The surface that this binder covers on its target, a DUF4232 domain-containing protein from Pseudonocardiaceae, is made mostly of loops, with a few strand residues among them. It offers aromatic rings, exposed backbone, basic side chains and a stretch of glycine, alanine and proline.

Target sequence: MRPALEPDGGFCKAADLQLSFGAGDGAAGTVYRPLIFTNTSDRQCVIQGFPGVSYVGGNDGHQIGAPAFRNGSKGPAITLQPGDQASAVIGYVNIDNYDAEVCRPEPAKGLRIYPPQETASMYIPFDNPETGCSNDKLPGNQLTVQTIKAGTGQQ

Starting minibinder, 89 residues: MKLSEKEIDEIVDELIKKVRPKDKESFRELQKILIRAFDEKGATGNELDDIYEEYKDQFGGSSKNASYIISKLQKVLFSRGYDIYKFPR

This is the structural model for those sequences.
């Protein structure tokens, strides 16, 4: 018997979730840090795939440059009971890989996050400001994101 | 949004230049299917992954990881000013 997905609306909505950052793993060139999704609702919901991830900044919260590029393959659907957690690893590419005139660096105050299958966005601020590339035609990536997996990404 | 055939051809041509697929004609046909699913049906990135996996064998063999191809498509659409978040992710 194959497990069935919930009916339409059975995917986790932004209102069901709370975001937090997990512990990062600093490496030259790209820093990897899990973004943790906690089901803070009183109902189970399903989450699968890649969240939308973008830098935002300025006084208006505008998007800075291109969203995260998907890294790896889409993982399986995960059922989150109330209080359960899932995570997606975000890679922050070091903007020093680009000339400043190519990157057009701009301070980022945080991330705009779209849960998979969701049109409502969420916001999570950085403790320390990051810098994004505002050039929409950047010839590489500034952010990557891996598929959502069960747990917090801390083993 | 309603992409013309000319716009679709231009997007696919740009993708071919960036991805450099070994079988350009098979790649072109699959990309048109994906672009129309996005443009006409509002397919999400996750749904495009599923479409890619379903159709890739019909077009003459394996190609790059589905997520890589979909991200390249989304990046090209984004750079051309299309709202890639109009539909669910």
């Amino acid at each position: 018997m194959r497990p069935a997905l919930e009916p339409d609306g059975g995917f986790c909505k932004a209102a069901d979730l709370q975001l937090s950052f997990g512990a990062g793993d600093g490496a030259a060139g790209t820093v990897y840090r899990p973004l943790i999704f906690t089901n803070t609702s009183d109902r189970q919901c399903v989450i699968q795939g890649f969240p939308g991830v973008s830098y935002v900044g300025g006084n208006d919260g505008h998007q800075i440059g291109a969203p995260a590029f998907r890294n790896g393959s889409k993982g399986p659907a995960i059922t989150l009971q109330p209080g359960d957690q899932a995570s997606a690893v975000i890679g922050y590419v070091n903007i020093d890989n680009y000339d400043a005139e190519v990157c057009r660096p701009e301070p980022a105050k945080g991330l705009r996050i779209y849960p998979p299958q969701e049109t409502a966005s969420m916001y999570i601020p950085f403790d320390n400001p990051e810098t994004g590339c505002s050039n929409d035609k950047l010839p590489g990536n500034q952010l990557t994101v891996q598929t959502i997996k069960a747990g917090t990404g801390q083993q | 949004m309603k992409l013309s055939e000319k716009e679709i051809d231009e997007i696919v041509d740009e993708l071919i230049k960036k991805v450099r697929p070994k079988d350009k004609e098979s790649f072109r046909e699959l990309q048109k299917i994906l672009i129309r699913a996005f443009d006409e049906k509002g397919a999400t990135g996750n749904e495009l992954d599923d479409i890619y996996e379903e159709y890739k064998d019909q077009f003459g063999g394996s190609s790059k990881n589905a997520s890589y191809i979909i991200s390249k498509l989304q990046k090209v659409l984004f750079s051309r000013g299309y709202d890639i978040y109009k539909f669910p992710r």

All structures and effects on binding described here are computed estimates, presumably reasonable, and none has been measured.

In the starting model, the binder's helix 4 lies along target residues Gly65 to Gly72, helix 3 presents polar and acidic groups to target Arg70 and Lys74, and the C-terminal loop reaches target Tyr114. Each trial makes substitutions in the current lead, the best binder design so far.

In trial 1, with Ser67→Asn in place, predicted binding is far weaker than for the starting design. The serine, in helix 4, rests against target Phe50 and hydrogen-bonds to the backbone of target Gly72. The variant cannot be placed reliably on the target, suggesting that the larger amide fits this site poorly.

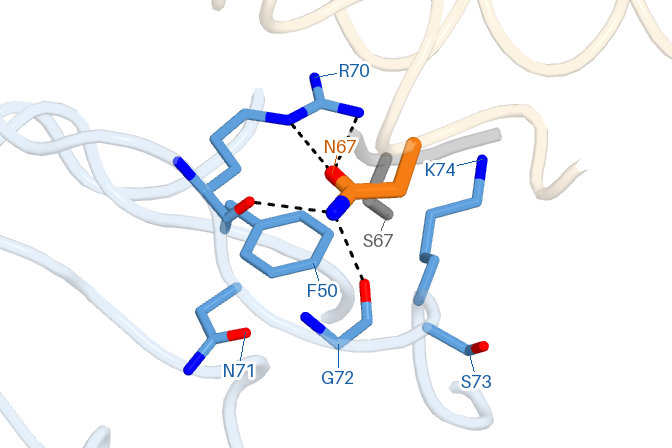
Ser67→Asn near target Phe50 and Gly72, with the old side chain gray, the new one orange and target residues blue. Only one of the repeated predictions is pictured each time, with dashes for its possible hydrogen bonds; some don't hold up in repeat predictions, and the text doesn't count them.

Trial 2 checks Ser71→Trp with Lys75→Thr in silico, and the pair looks like a severe downgrade. Binder Ser71 fits against target Phe69 and Arg70, while binder Lys75 hydrogen-bonds to target Asn141 and the backbone of Leu138 and Gly140. No dependable binding mode remains. The indole may be too bulky, the threonine too short, or both.

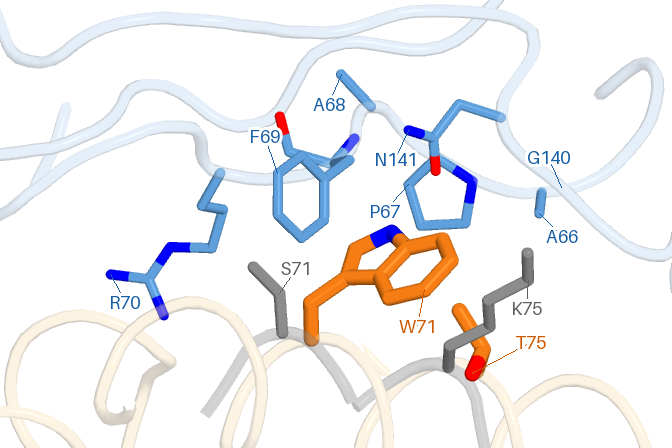
Ser71→Trp and Lys75→Thr with target Phe69, Arg70, Gly140 and Asn141.

Trial 3, Glu47→Asn with Asp50→Leu, can be called a heavy loss for predicted binding. In helix 3, Glu47 only grazes target Gln117, but Asp50 forms a salt bridge with target Lys74. Leucine cannot pair with a charge, which may explain why the docking becomes uncertain, although neither substitution is tested alone.

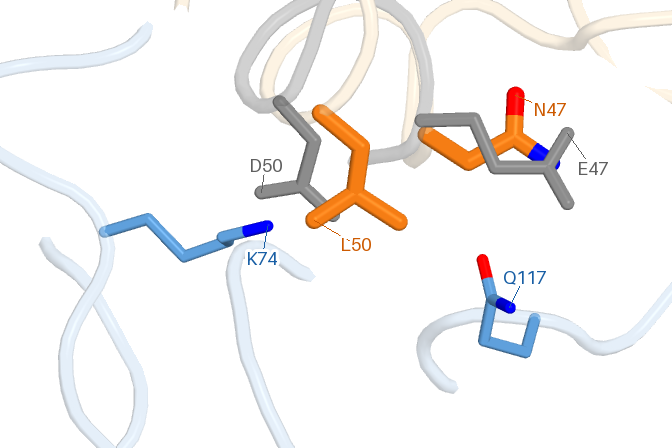
Glu47→Asn and Asp50→Leu, laid onto the earlier design's pose, with target Lys74 and Gln117.

In trial 4, Phe78→Ile with Phe87→Glu is predicted to be strongly unfavorable. The ring of binder Phe78, in helix 4, covers target Gly65, Ala66, Pro67 and Asp136, whereas binder Phe87, in the terminal loop, hardly meets target Thr119. The modelled complex becomes unreliable, perhaps because a branched side chain covers those small residues less well than a flat ring.

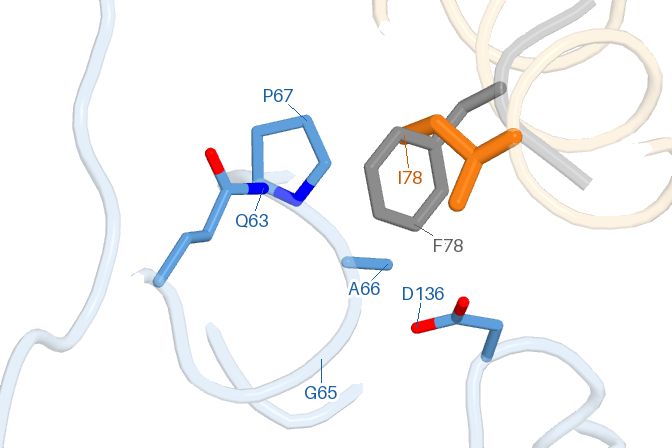
Phe78→Ile beside target Gly65, Ala66, Pro67 and Asp136.

For trial 5, computation places Phe78→Glu far below the current lead. This substitution alone leaves the binder without a trustworthy placement. It probably both removes nonpolar packing and brings a negative charge close to target Asp136.

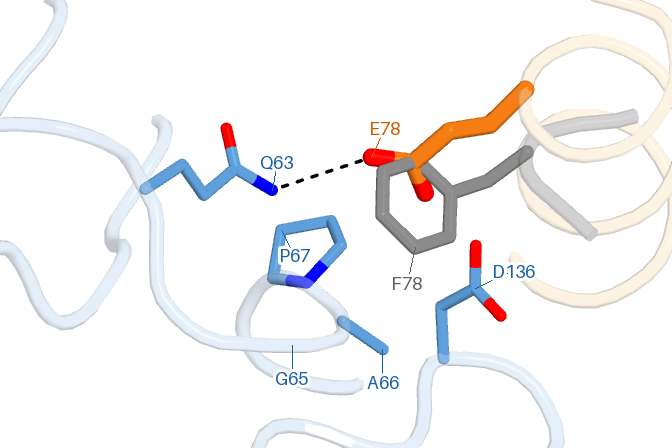
Phe78→Glu beside target Gln63, Pro67 and Asp136.

With Asp50→Tyr and Phe78→Gln, in trial 6, predicted binding comes out far weaker. The binder gives up both the charge that pairs with target Lys74 and the ring that covers target Pro67, and its orientation is unresolved. Either loss could be responsible.

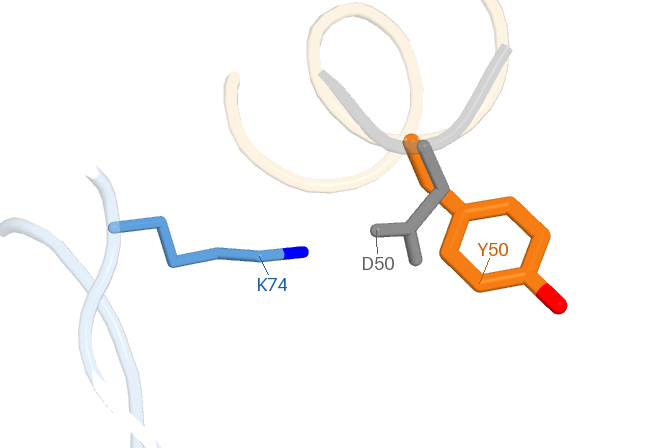
Asp50→Tyr, laid onto the earlier design's pose, with target Lys74.

In trial 7, with Asp50→Gln and Ile84→Leu in place, binding is expected to be far weaker. Glutamine can hydrogen-bond but lacks the charge for a salt bridge with target Lys74. Binder Ile84, in the terminal loop, only brushes target Pro67, so the missing acid is the likelier, though unproven, reason that no convincing complex emerges.

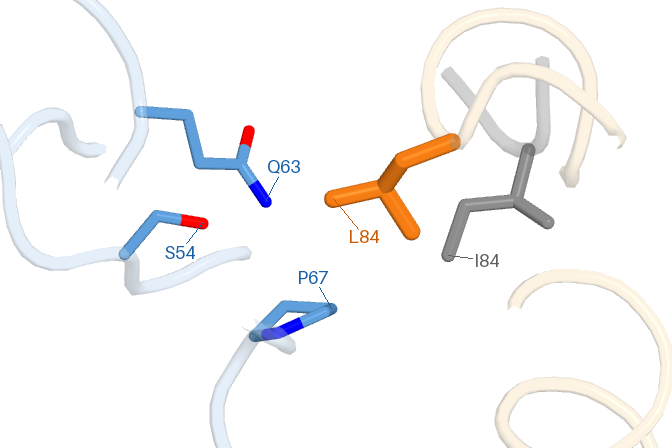
Ile84→Leu, laid onto the earlier design's pose, with target Ser54, Gln63 and Pro67.

Checked in silico, Ser79→Asn in trial 8 looks like a downgrade. The backbone of this helix 4 serine hydrogen-bonds to target Lys137, while the asparagine merely skims target Asp136 and Lys137. Binder Ser71 also loses its packing against target Arg70, so the larger side chain may disturb how the helix sits.

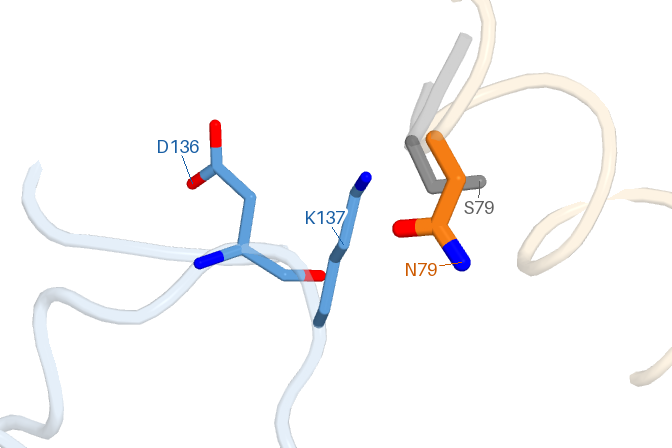
Ser79→Asn with target Asp136 and Lys137.

Trial 9, Lys75→Glu, counts as a loss for predicted binding. The hydrogen bonds to target Leu138, Gly140 and Asn141 disappear, plausibly because a carboxylate cannot donate to carbonyl oxygens as lysine can. A new backbone hydrogen bond from binder Tyr85 to target Tyr114 does not compensate.

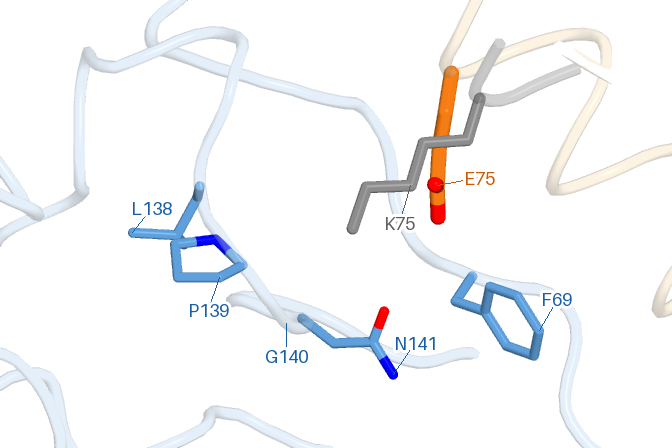
Lys75→Glu with target Phe69, Leu138, Gly140 and Asn141.

In trial 10, Asn46→Asp with Ser71→Phe is computed to be strongly unfavorable. Binder Asn46, in helix 3, hydrogen-bonds with target Gln48, Arg70 and Lys74. Aspartate removes its amide donor, and phenylalanine may crowd the serine's place beside target Phe69. The variant's position is too uncertain to confirm either idea.

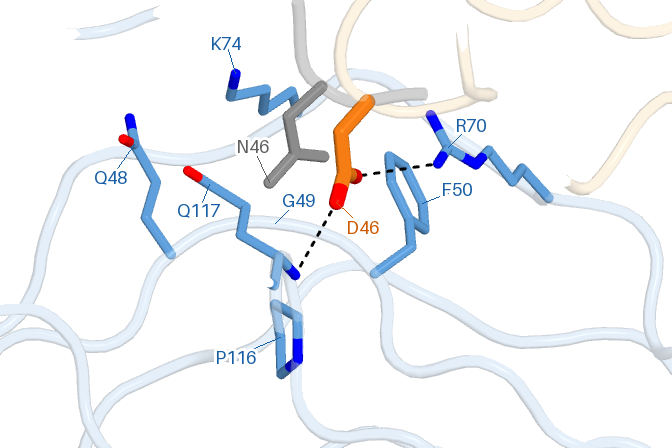
Asn46→Asp with target Gln48, Arg70 and Lys74.

For trial 11, the prediction puts Asn46→Asp with Phe78→Ser below the current lead. The amide by target Gln48 and the ring over target Pro67 are both gone, and again no binding mode is well defined. The contacts do not explain why the penalty is smaller than for the other Phe78 variants.

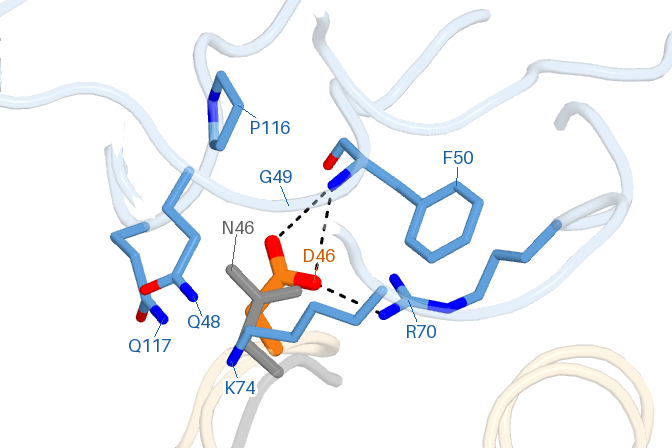
Asn46→Asp among target Gln48, Phe50, Lys74 and Gln117.

With Ile70→Asp, in trial 12, modelled binding comes out weaker. This helix 4 position goes from marginal contact with target Arg70 to a salt bridge. However, binder Ser71 stops packing against that arginine, and binder Ser79 loses its bond to target Lys137. A new ion pair can apparently cost more than it returns.

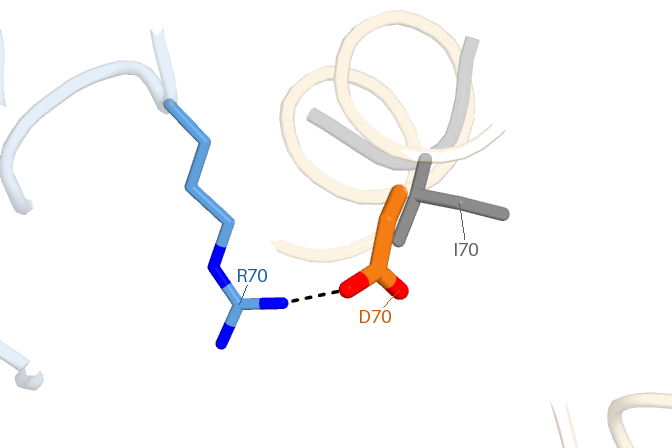
Ile70→Asp with target Arg70.

In trial 13, with Lys41→Glu and Gln74→Glu in place, predicted binding is far stronger, and both are carried forward in the current lead. Where binder Gln74 scarcely reaches target Arg70, the glutamate forms a salt bridge from helix 4. Binder Asp49 switches its salt bridge from that arginine to target Lys74, binder Ser71 trades packing against the arginine for a hydrogen bond, and binder Ile84 settles on target Pro67. Position 41, in helix 2, makes no lasting contact before or after. The new bridge is thus an attractive explanation, but a more negative overall charge may also contribute.

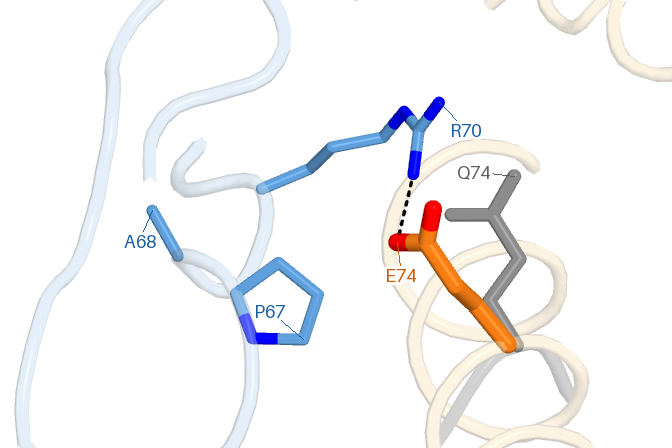
Gln74→Glu with target Pro67, Ala68 and Arg70.

Trial 14 tests Asn65→Leu in silico, and it looks like a step down. The asparagine, in a binder loop, lightly touches target Gly72 and Ser73, while leucine holds no stable contact. This polar edge seems to offer little to a hydrocarbon side chain.

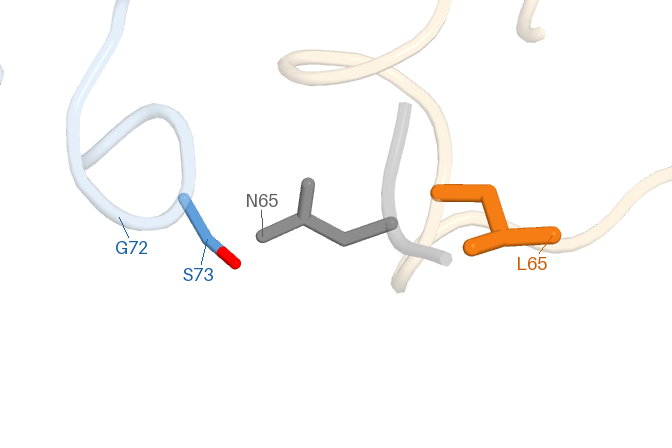
Asn65→Leu with target Gly72 and Ser73.

Trial 15, Ser67→His with Ile84→Val, rates as a large loss for predicted binding. In the current lead, Ser67 nestles among target Phe50, Arg70 and Gly72, and Ile84 leans on target Pro67. The variant has no credible placement. Crowding at position 67 would agree with the asparagine result, though the shorter valine may share the blame.

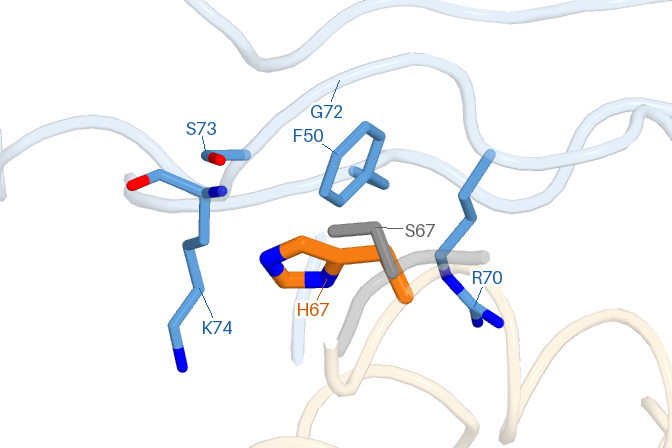
Ser67→His with target Phe50, Arg70 and Gly72.

In trial 16, Asn46→Ser with Glu74→His is predicted to be highly unfavorable. The serine hydrogen-bonds to target Lys74 and Gln117 but loses the bond to the target's Gln48 backbone. The histidine hardly engages target Arg70, and binder Asp49 returns to that arginine from target Lys74. Hydrogen bonds from binder Ser71 to target Arg70 and from binder Tyr85 to target Ser54 also go, although the tyrosine gains packing on target Gly52. This partial reversal of trial 13 supports a role for Glu74 without isolating it.

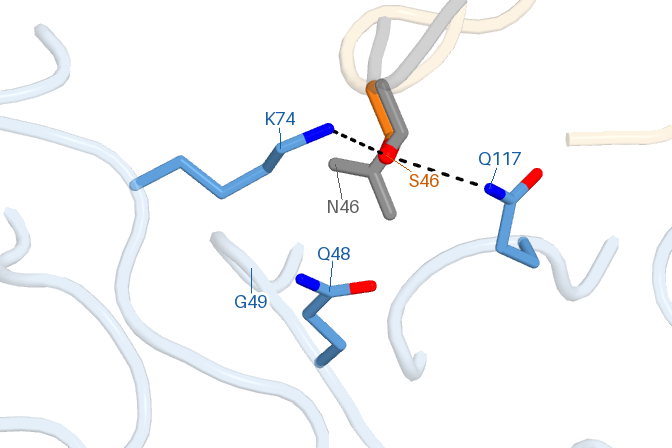
Asn46→Ser with target Gln48, Lys74 and Gln117.

For trial 17, computation places Gly45→Pro above the current lead, and the substitution is kept. Both residues, at the start of helix 3, make only glancing contact with target Arg70, but the binder shifts on the target. Binder Asn46 and Asp83 gain hydrogen bonds to target Lys74 and Tyr114, respectively, and binder Lys75 meets target Ala66. In exchange, binder Asn46, Asp49 and Lys72 lose, respectively, a hydrogen bond to target Gln48, a salt bridge with target Lys74 and packing against target Phe69. Proline suits the first turn of a helix, so it may act by stiffening the backbone.

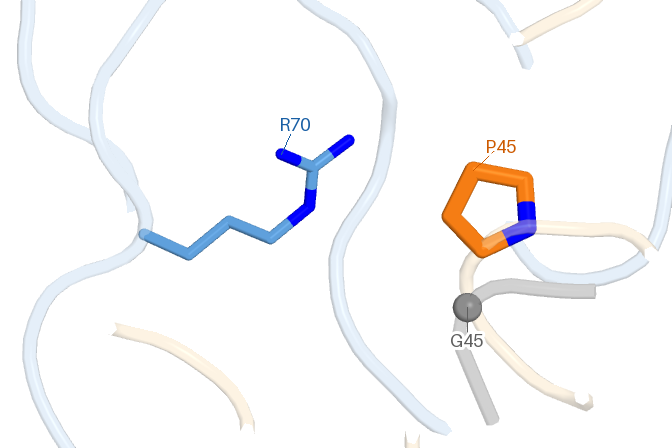
Gly45→Pro with target Arg70.

The best design overall carries Lys41→Glu, Gly45→Pro and Gln74→Glu. It is predicted to bind far better than the starting design, through a confidently modelled interface.

Final sequence: MKLSEKEIDEIVDELIKKVRPKDKESFRELQKILIRAFDEEGATPNELDDIYEEYKDQFGGSSKNASYIISKLEKVLFSRGYDIYKFPR

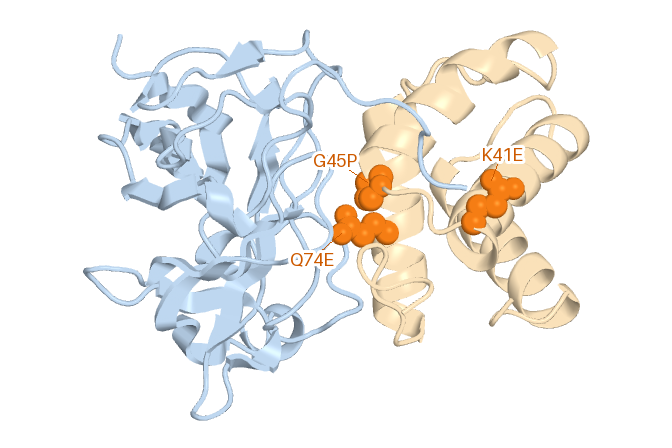
The final complex, with the target pale blue, the binder pale orange and the side chains that differ from the start as orange spheres.

The predictions favor a binder whose helix 4 carries most of the interface. They prefer small serines at 67 and 71 against target Phe50, Phe69 and the nearby backbone, a lysine at 75 donating to the backbone of target Leu138 and Gly140, and an aromatic ring at 78 over target Gly65 to Pro67. Acids at binder positions 74 and 50 answer target Arg70 and Lys74, asparagines at 46 and 65 supply hydrogen bonds, and proline suits position 45. The evidence for positions 46, 50, 71 and 74 comes only from paired substitutions.

On the binder, the predictions discourage bulk at 67 or 71, asparagine at 79, leucine at 65, charge reversal at 75, and removal of the ring at 78 or the acids at 50 and 74. They also disfavor aspartate at 70, even though it reaches target Arg70: a complementary charge appears to help only where it fits the surrounding contacts.